Q: What is the target?

A: A bacterial protein containing a DNA-binding helix-turn-helix domain. The site is mostly helical, with an adjoining loop, and mixes hydrophobic and charged side chains.

Q: The target sequence is: MNASAYGPAKPAAAPLVEVITMDNDKISAGKNALERCVSDCEKTVIIHALRRTKGNPSDAAAILGTTKRVLAGKIHKYEIDCTQFETH

The starting minibinder, 67 residues long, is: MSREEEQREIIKYMVRYFIPFARLAKRMGMSDEEKIELFISHMREFGYSDRLLEMLRRAVEEVLASS

Predicted structure:
Amino acid sequence: MNASAYGPAKPAAAPLVEVITMDNDKISAGKNALERCVSDCEKTVIIHALRRTKGNPSDAAAILGTTKRVLAGKIHKYEIDCTQFETH
Amino acid sequence: MSREEEQREIIKYMVRYFIPFARLAKRMGMSDEEKIELFISHMREFGYSDRLLEMLRRAVEEVLASS
């Protein structure tokens, strides 16, 4: 008999106890974490395209399916150092 | 590599980031459709082509259906 494993333990204890009010700081932190995931994705994809094109922004923009102007703004926004993709 | 091959590679990178994004969004109570639309809207703001965004949408839908 699996009384302790199946028992009607207070299954609602966790959900009901924590549902009263969402803290605005926790909601804002969650949204910030989502935006960080997206920005990290964008940075990684931009860096990949720049690496594949040896830092050539026109070729990188073509790979990304965007414009050189948009890419340049994103490189500036994310402070990406394009010199790291050039050969010595 | 051709441009098409590079774009498929870019989709792989985006999917790798979509997975932890979707897990976090689920914990915040977002539906699968809300996860997809939020992620895609950010990529659209970056100016990615409609073709790339369609490829991404299909890939992330497949990921959610498989998880």
């Amino acid at each position: 008999m699996n009384a302790s494993a199946y028992g009607p333990a207070k299954p609602a204890a966790a959900p009901l106890v924590e549902v009263i009010t969402m803290d605005n700081d926790k909601i804002s932190a969650g949204k910030n974490a989502l935006e960080r995931c997206v920005s990290d994705c964008e940075k990684t994809v931009i860096i990949h395209a720049l690496r594949r094109t040896k830092g050539n922004p026109s070729d990188a923009a073509a790979i990304l399916g965007t414009t050189k102007r948009v890419l340049a703004g994103k490189i500036h926004k994310y402070e990406i150092d394009c010199t790291q993709f050039e050969t010595h | 590599m051709s441009r098409e091959e590079e774009q498929r590679e870019i989709i792989k990178y985006m999917v790798r980031y979509f997975i932890p994004f979707a897990r976090l969004a689920k914990r915040m109570g977002m539906s699968d459709e809300e996860k997809i639309e939020l992620f895609i809207s950010h990529m659209r703001e970056f100016g990615y082509s409609d073709r790339l965004l369609e490829m991404l949408r299909r890939a992330v839908e497949e990921v959610l259906a498989s998880s």

What are its variants judged on?

A: Every structure and binding outcome here comes from computation rather than experimental measurement.

Q: Relative to the start, is the M14Y variant a tighter or a looser binder?

A: Far looser, by prediction. Met14, on the binder's first helix, rests against target Cys41 and Val45. With tyrosine, no reliable binding arrangement emerges. A rigid ring probably cannot fit where flexible methionine does.

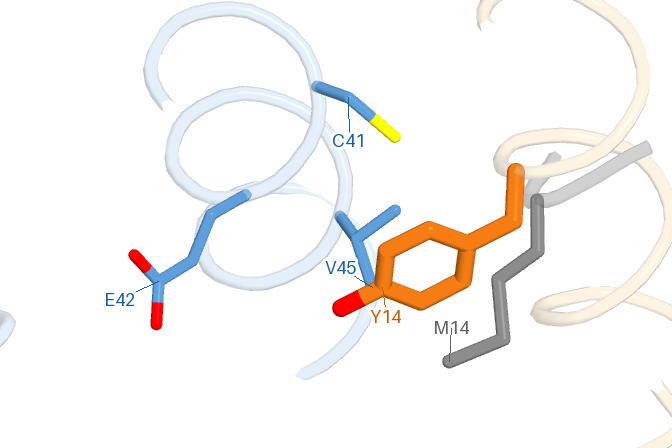
M14Y beside target Cys41, Glu42 and Val45, with the old side chain gray, the new one orange and target residues blue. Only one of the repeated predictions is pictured each time, with dashes for its possible hydrogen bonds; only those that persist from model to model count as bonds in the text.

Q: Characterise the binding outcome of Y13F with F21L.

A: Severely impaired predicted binding. On the first helix, binder Tyr13 meets target Thr44 and His48, while binder Phe21 covers target Leu34, Cys37 and Val38. The variant cannot be placed with confidence, and this pair alone cannot show which replacement is responsible.

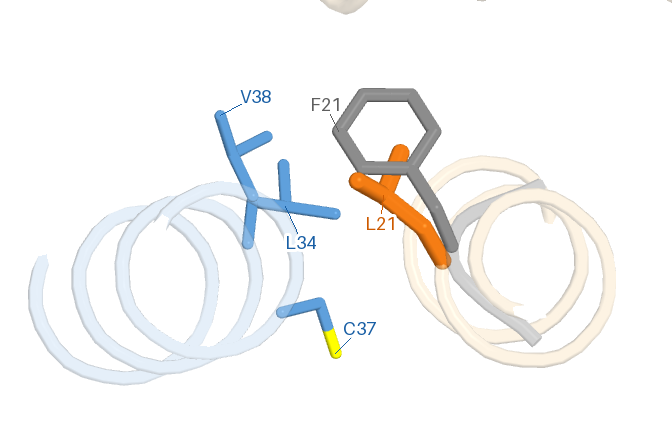
F21L with target Leu34, Cys37 and Val38.

Q: Any binding penalty or bonus from R3A with F46K?

A: Neither is predicted. Alanine gives up binder Arg3's contact with target Ala62. On the second helix, binder Phe46 touches target Val38, Glu42 and Lys74. Lysine keeps Val38 and forms a salt bridge with Glu42, but sits near the target's positive Lys74 and Lys77. Gains and losses may cancel.

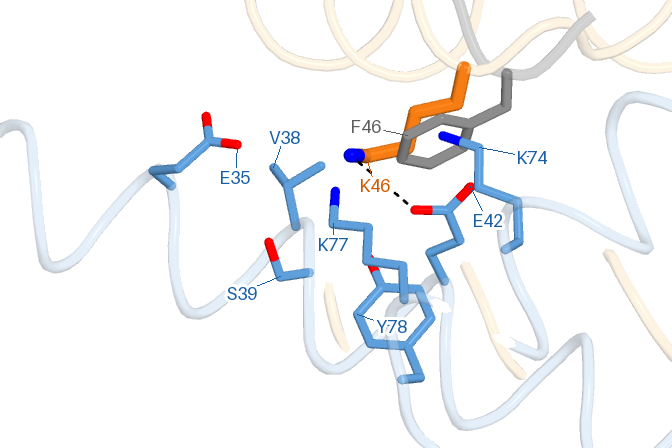
F46K with target Val38, Glu42, Lys74 and Lys77.

Q: Where does the F46M variant land relative to the running best?

A: On par in predicted binding. Methionine touches the same target residues, Val38, Glu42 and Lys74, which suggests that an aromatic ring is dispensable here.

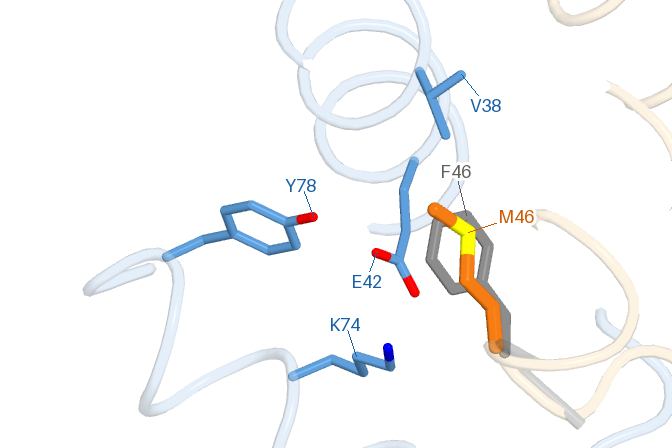
F46M among target Val38, Glu42, Lys74 and Tyr78.

Q: What's the verdict on F21L alone?

A: Unfavourable, with far weaker predicted binding and no dependable pose. Leucine is hydrophobic too, but probably cannot cover target Leu34, Cys37 and Val38 as the broad ring does. This replacement could account for the earlier pair's result, leaving the effect of Y13F unknown.

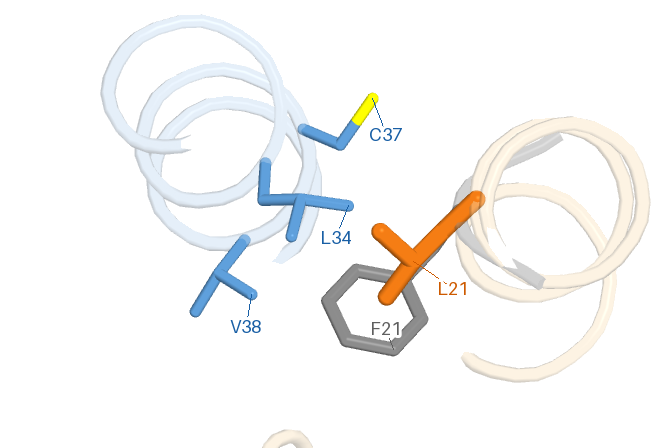
F21L laid onto the earlier design's pose, beside target Leu34, Cys37 and Val38.

Q: Is the variant with Y17V and L38E going to bind better or worse?

A: Much worse, as modelled. Binder Tyr17, on the first helix, lies across target Asp40, Cys41 and Thr44 and hydrogen-bonds to Thr44. Binder Leu38, on the second, only grazes target Leu34. The variant's placement is uncertain. Valine lacks tyrosine's reach and hydroxyl, and glutamate brings charge near a hydrophobic patch, so either could be responsible.

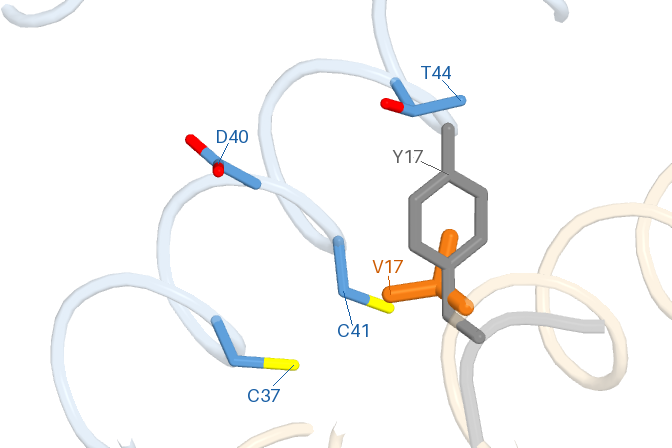
Y17V with target Cys37, Asp40, Cys41 and Thr44.

Q: Do I10V and P20I together make a tighter or a looser binder?

A: Far tighter, by prediction, and this becomes the running best. Both sit on the first helix. Binder Ile10 touches target Val45, His48, Ile63 and Leu64; valine keeps only Val45 and Leu64. Binder Pro20 has no lasting contact, whereas isoleucine reaches target Cys37. That cysteine also gains binder Tyr17 as a partner and loses binder Phe21. Removing proline may improve the helix, since proline cannot donate a backbone hydrogen bond, but neither replacement is tested alone.

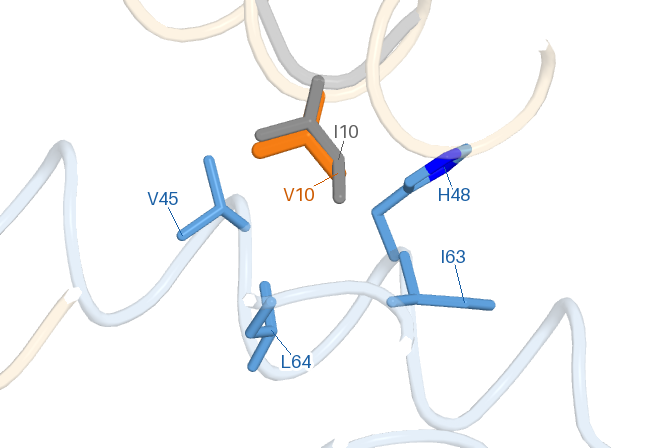
I10V with target Val45, His48, Ile63 and Leu64.

Q: Characterise the binding outcome of Q7D on that design.

A: Greatly impaired predicted binding. Binder Gln7, early in the first helix, leans on target Ile63 and hydrogen-bonds to the backbone of Ala62 and Ile63. Aspartate scarcely reaches Ile63, and binder Arg3 loses target Ala62. Glutamine's length and hydrogen-donating amide probably both matter.

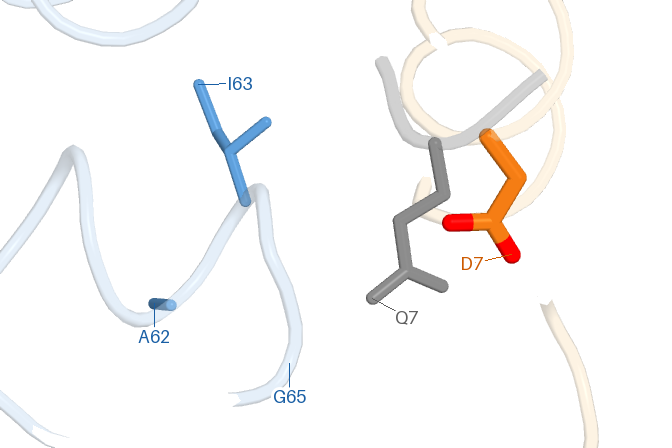
Q7D with target Ala62, Ile63 and Gly65.

Q: Any penalty or bonus from Y13I?

A: A predicted binding bonus, so it joins the running best. Isoleucine keeps tyrosine's contacts with target Thr44 and His48 and adds Val45, while binder Phe46 picks up contact with target Lys74. A compact, branched side chain seems to nest better against this part of the target helix.

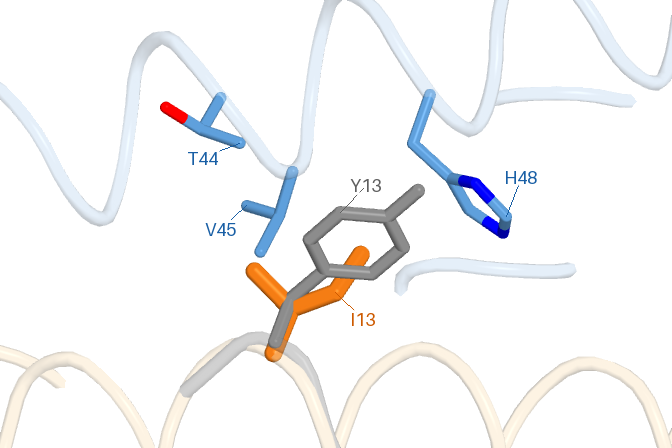
Y13I with target Thr44, Val45 and His48.

Q: Where does H42W land relative to the running best?

A: On par in the predictions, so it is not kept. Binder His42, on the second helix, touches target Val38, and tryptophan extends to Leu34 and Glu35 as well. The contacts don't explain why that wider coverage brings no gain.

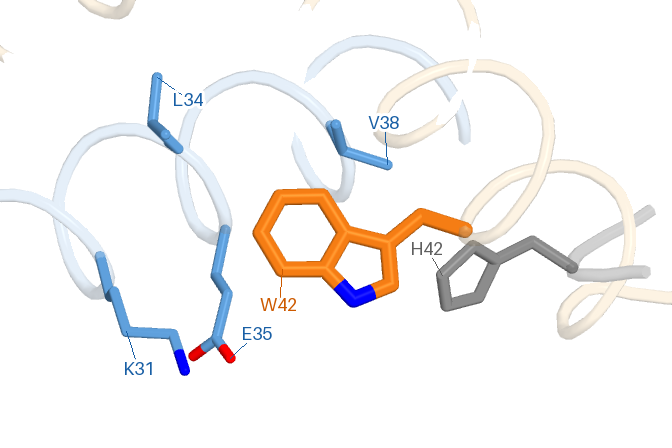
H42W with target Lys31, Leu34, Glu35 and Val38.

Q: What's the verdict on F21K?

A: Unfavourable: binding is expected to be far weaker. Binder Phe21 now sits on target Leu34 and Val38; lysine touches Leu34 and Cys37 instead. Binder Ile20 loses target Cys37, and binder Leu24 loses target Ala33 and Leu34. New contacts from binder Leu38 to target Leu34 and binder His42 to target Glu35 do not compensate. A charge probably disrupts this hydrophobic cluster.

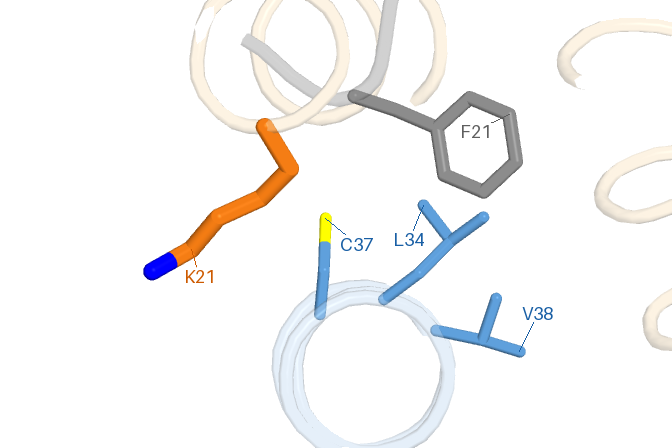
F21K with target Leu34, Cys37 and Val38.

Q: Is the I20T variant going to bind better or worse?

A: About equally, as modelled, and isoleucine stays. Threonine still touches target Cys37. Both side chains branch close to the backbone, so this spot may tolerate some polarity within a similar shape.

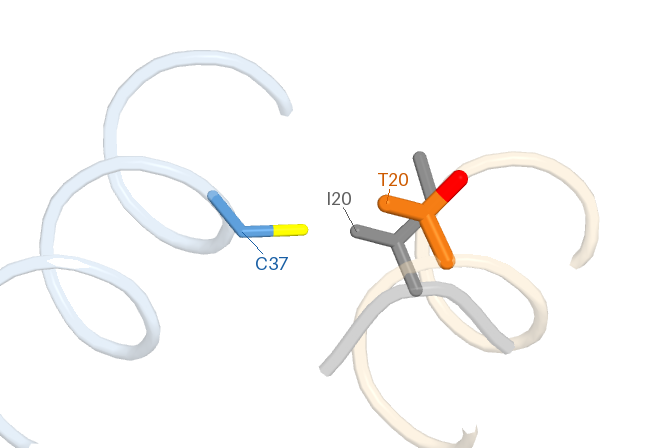
I20T beside target Cys37.

Q: Is S49M tighter or looser than the running best?

A: Neither; predicted affinity is about the same, and serine stays. Binder Ser49 lies in a loop against target Gly65, with a hydrogen bond between their backbones. Methionine preserves both interactions, probably because they depend little on the side chain.

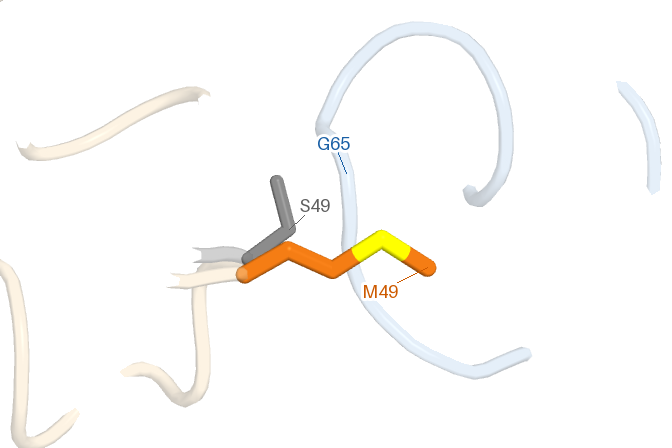
S49M beside target Gly65.

Q: Characterise the binding outcome of E6W.

A: Impaired predicted binding. Binder Glu6, on the first helix, forms a salt bridge with target Arg52 and touches Ile63. Tryptophan spreads over target His48, Ala49, Arg52 and Ile63, and hydrogen-bonds to the Ile63 backbone. Binder Glu9 gains bonds to target His48 and Arg52, and binder Tyr48 reaches target Val45. However, the original salt bridge goes, as do binder Gln7's hydrogen bonds to the target backbone and binder Arg3's contact with target Ala62. The bulky ring may displace interactions worth more than those it adds.

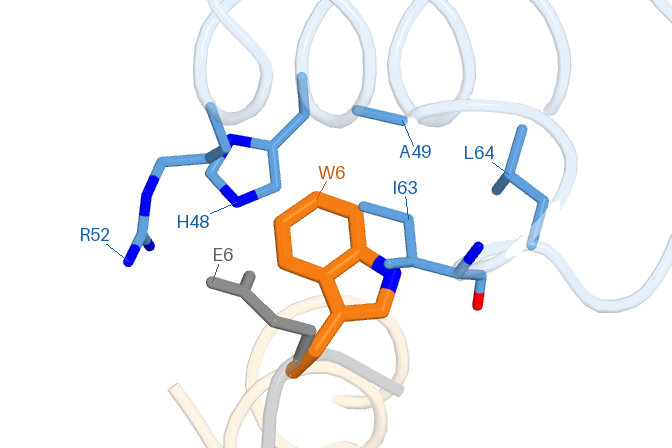
E6W with target His48, Ala49, Arg52 and Ile63.

Q: Any penalty or bonus from F46R?

A: A bonus in predicted binding, making this the running best. Arginine keeps contact with target Val38 and Glu42, forms a salt bridge with Glu42 and hydrogen-bonds to Ser39. Its backbone hydrogen-bonds to target Lys74, and binder Tyr48 now touches and hydrogen-bonds to target Glu42. This network apparently outweighs the nearby positive charge of target Lys77. The earlier lysine has the salt bridge without these hydrogen bonds, which may explain the difference.

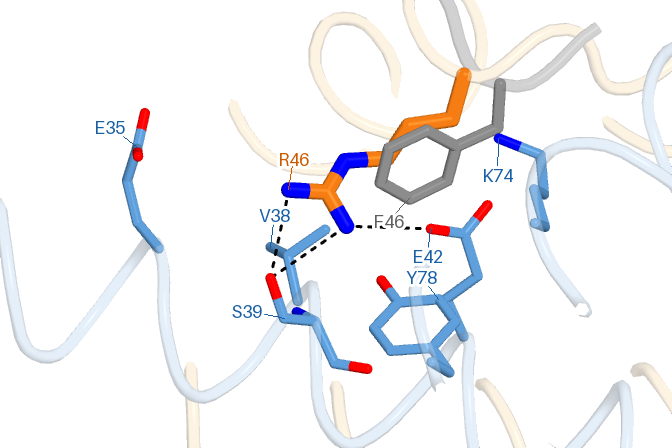
F46R with target Val38, Ser39, Glu42 and Lys74.

Q: Where does R46Y land relative to the running best?

A: Below it in predicted binding. Tyrosine still lies against target Val38 and Glu42, but lacks the salt bridge and the bonds to Ser39 and Lys74, a likely cause. Binder Met43 also loses target Val38, and binder Gln7 loses its bond to target Ala62 and its packing against Ile63.

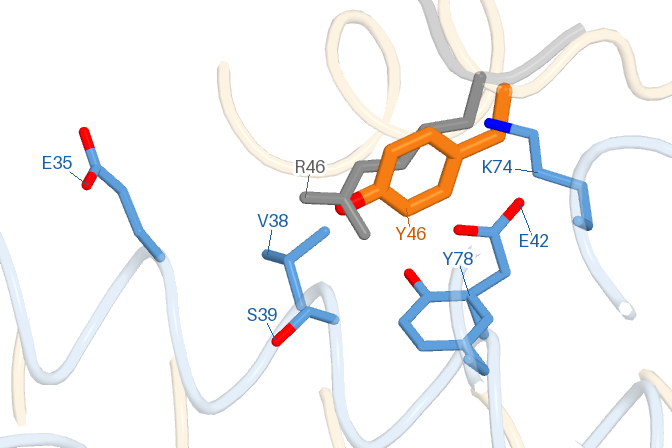
R46Y with target Val38, Ser39, Glu42 and Lys74.

Q: What's the verdict on I13S with R46K?

A: Unfavourable, with far weaker computed binding. Where binder Ile13 nestles against target Thr44, Val45 and His48, serine only brushes Thr44 and Val45. Lysine retains the salt bridge to target Glu42, but drops arginine's hydrogen bonds and sits near target Lys74 and Lys77. Binder Met43 loses target Val38 and Cys41, and binder Tyr48 its bond to Glu42, though binder Glu6 gains packing against target Arg52. Both replacements may contribute.

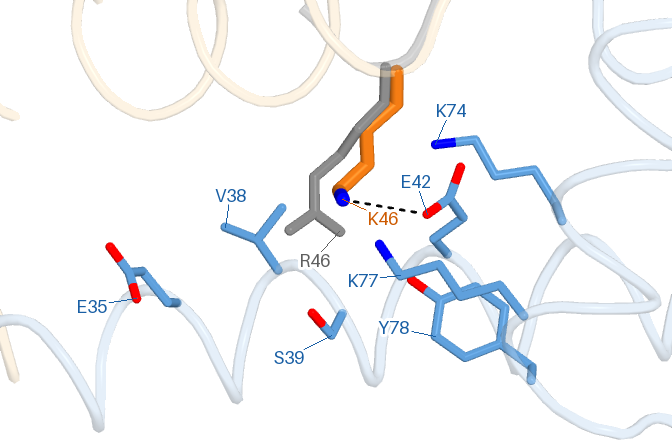
R46K with target Ser39, Glu42, Lys74 and Lys77.

Q: Is the R46L variant going to bind better or worse?

A: Worse, by prediction. Leucine keeps contact with target Glu42 and the backbone bond to Lys74, but loses Val38, the Ser39 bond and the salt bridge. Binder Met43 and Tyr48 also lose packing against target Val38 and Glu42, respectively. A shorter, nonpolar side chain seems unable to sustain arginine's network.

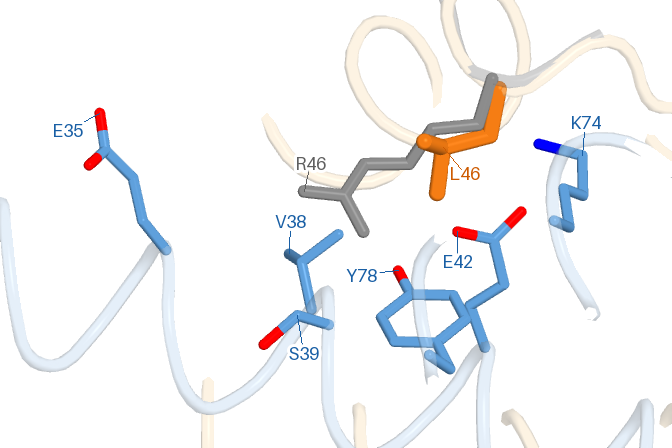
R46L with target Val38, Ser39, Glu42 and Lys74.

Q: Which design is best overall?

A: The one carrying I10V, Y13I, P20I and F46R, predicted to bind far better than the start, with a confidently modelled interface. Its sequence is: MSREEEQREVIKIMVRYFIIFARLAKRMGMSDEEKIELFISHMRERGYSDRLLEMLRRAVEEVLASS

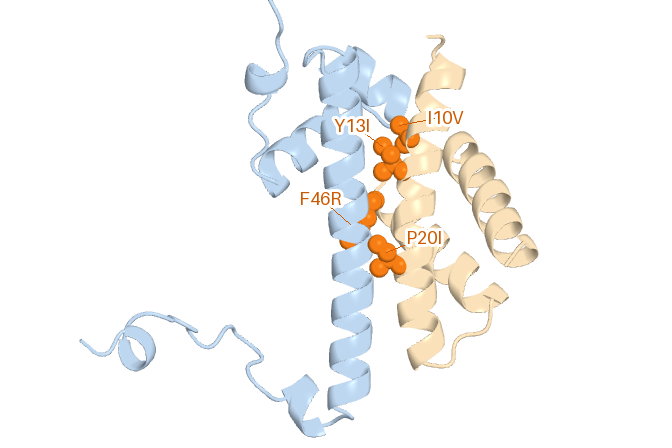
The final complex, with the target pale blue, the binder pale orange and side chains that differ from the start as orange spheres.

Q: What does this target want from a binder?

A: The predictions favour a closely fitted hydrophobic face along target Leu34, Cys37, Val38, Cys41 and Val45. On the binder, that means branched Ile13, flexible Met14 and aromatic Phe21. Val10 with Ile20 is favoured as a pair, and Tyr17 probably contributes both its ring and its hydroxyl.

Around that face, they favour specific polar partners: binder Glu6 for target Arg52, binder Gln7 for the backbone of target Ala62 and Ile63, and binder Arg46 for target Ser39 and Glu42. Binder positions 20, 42 and 49 show some latitude.

On the binder, they argue against tryptophan at 6, aspartate at 7, tyrosine at 14, leucine or lysine at 21, and giving up arginine at 46. A larger side chain that merely touches more of the target is no guarantee of better predicted binding.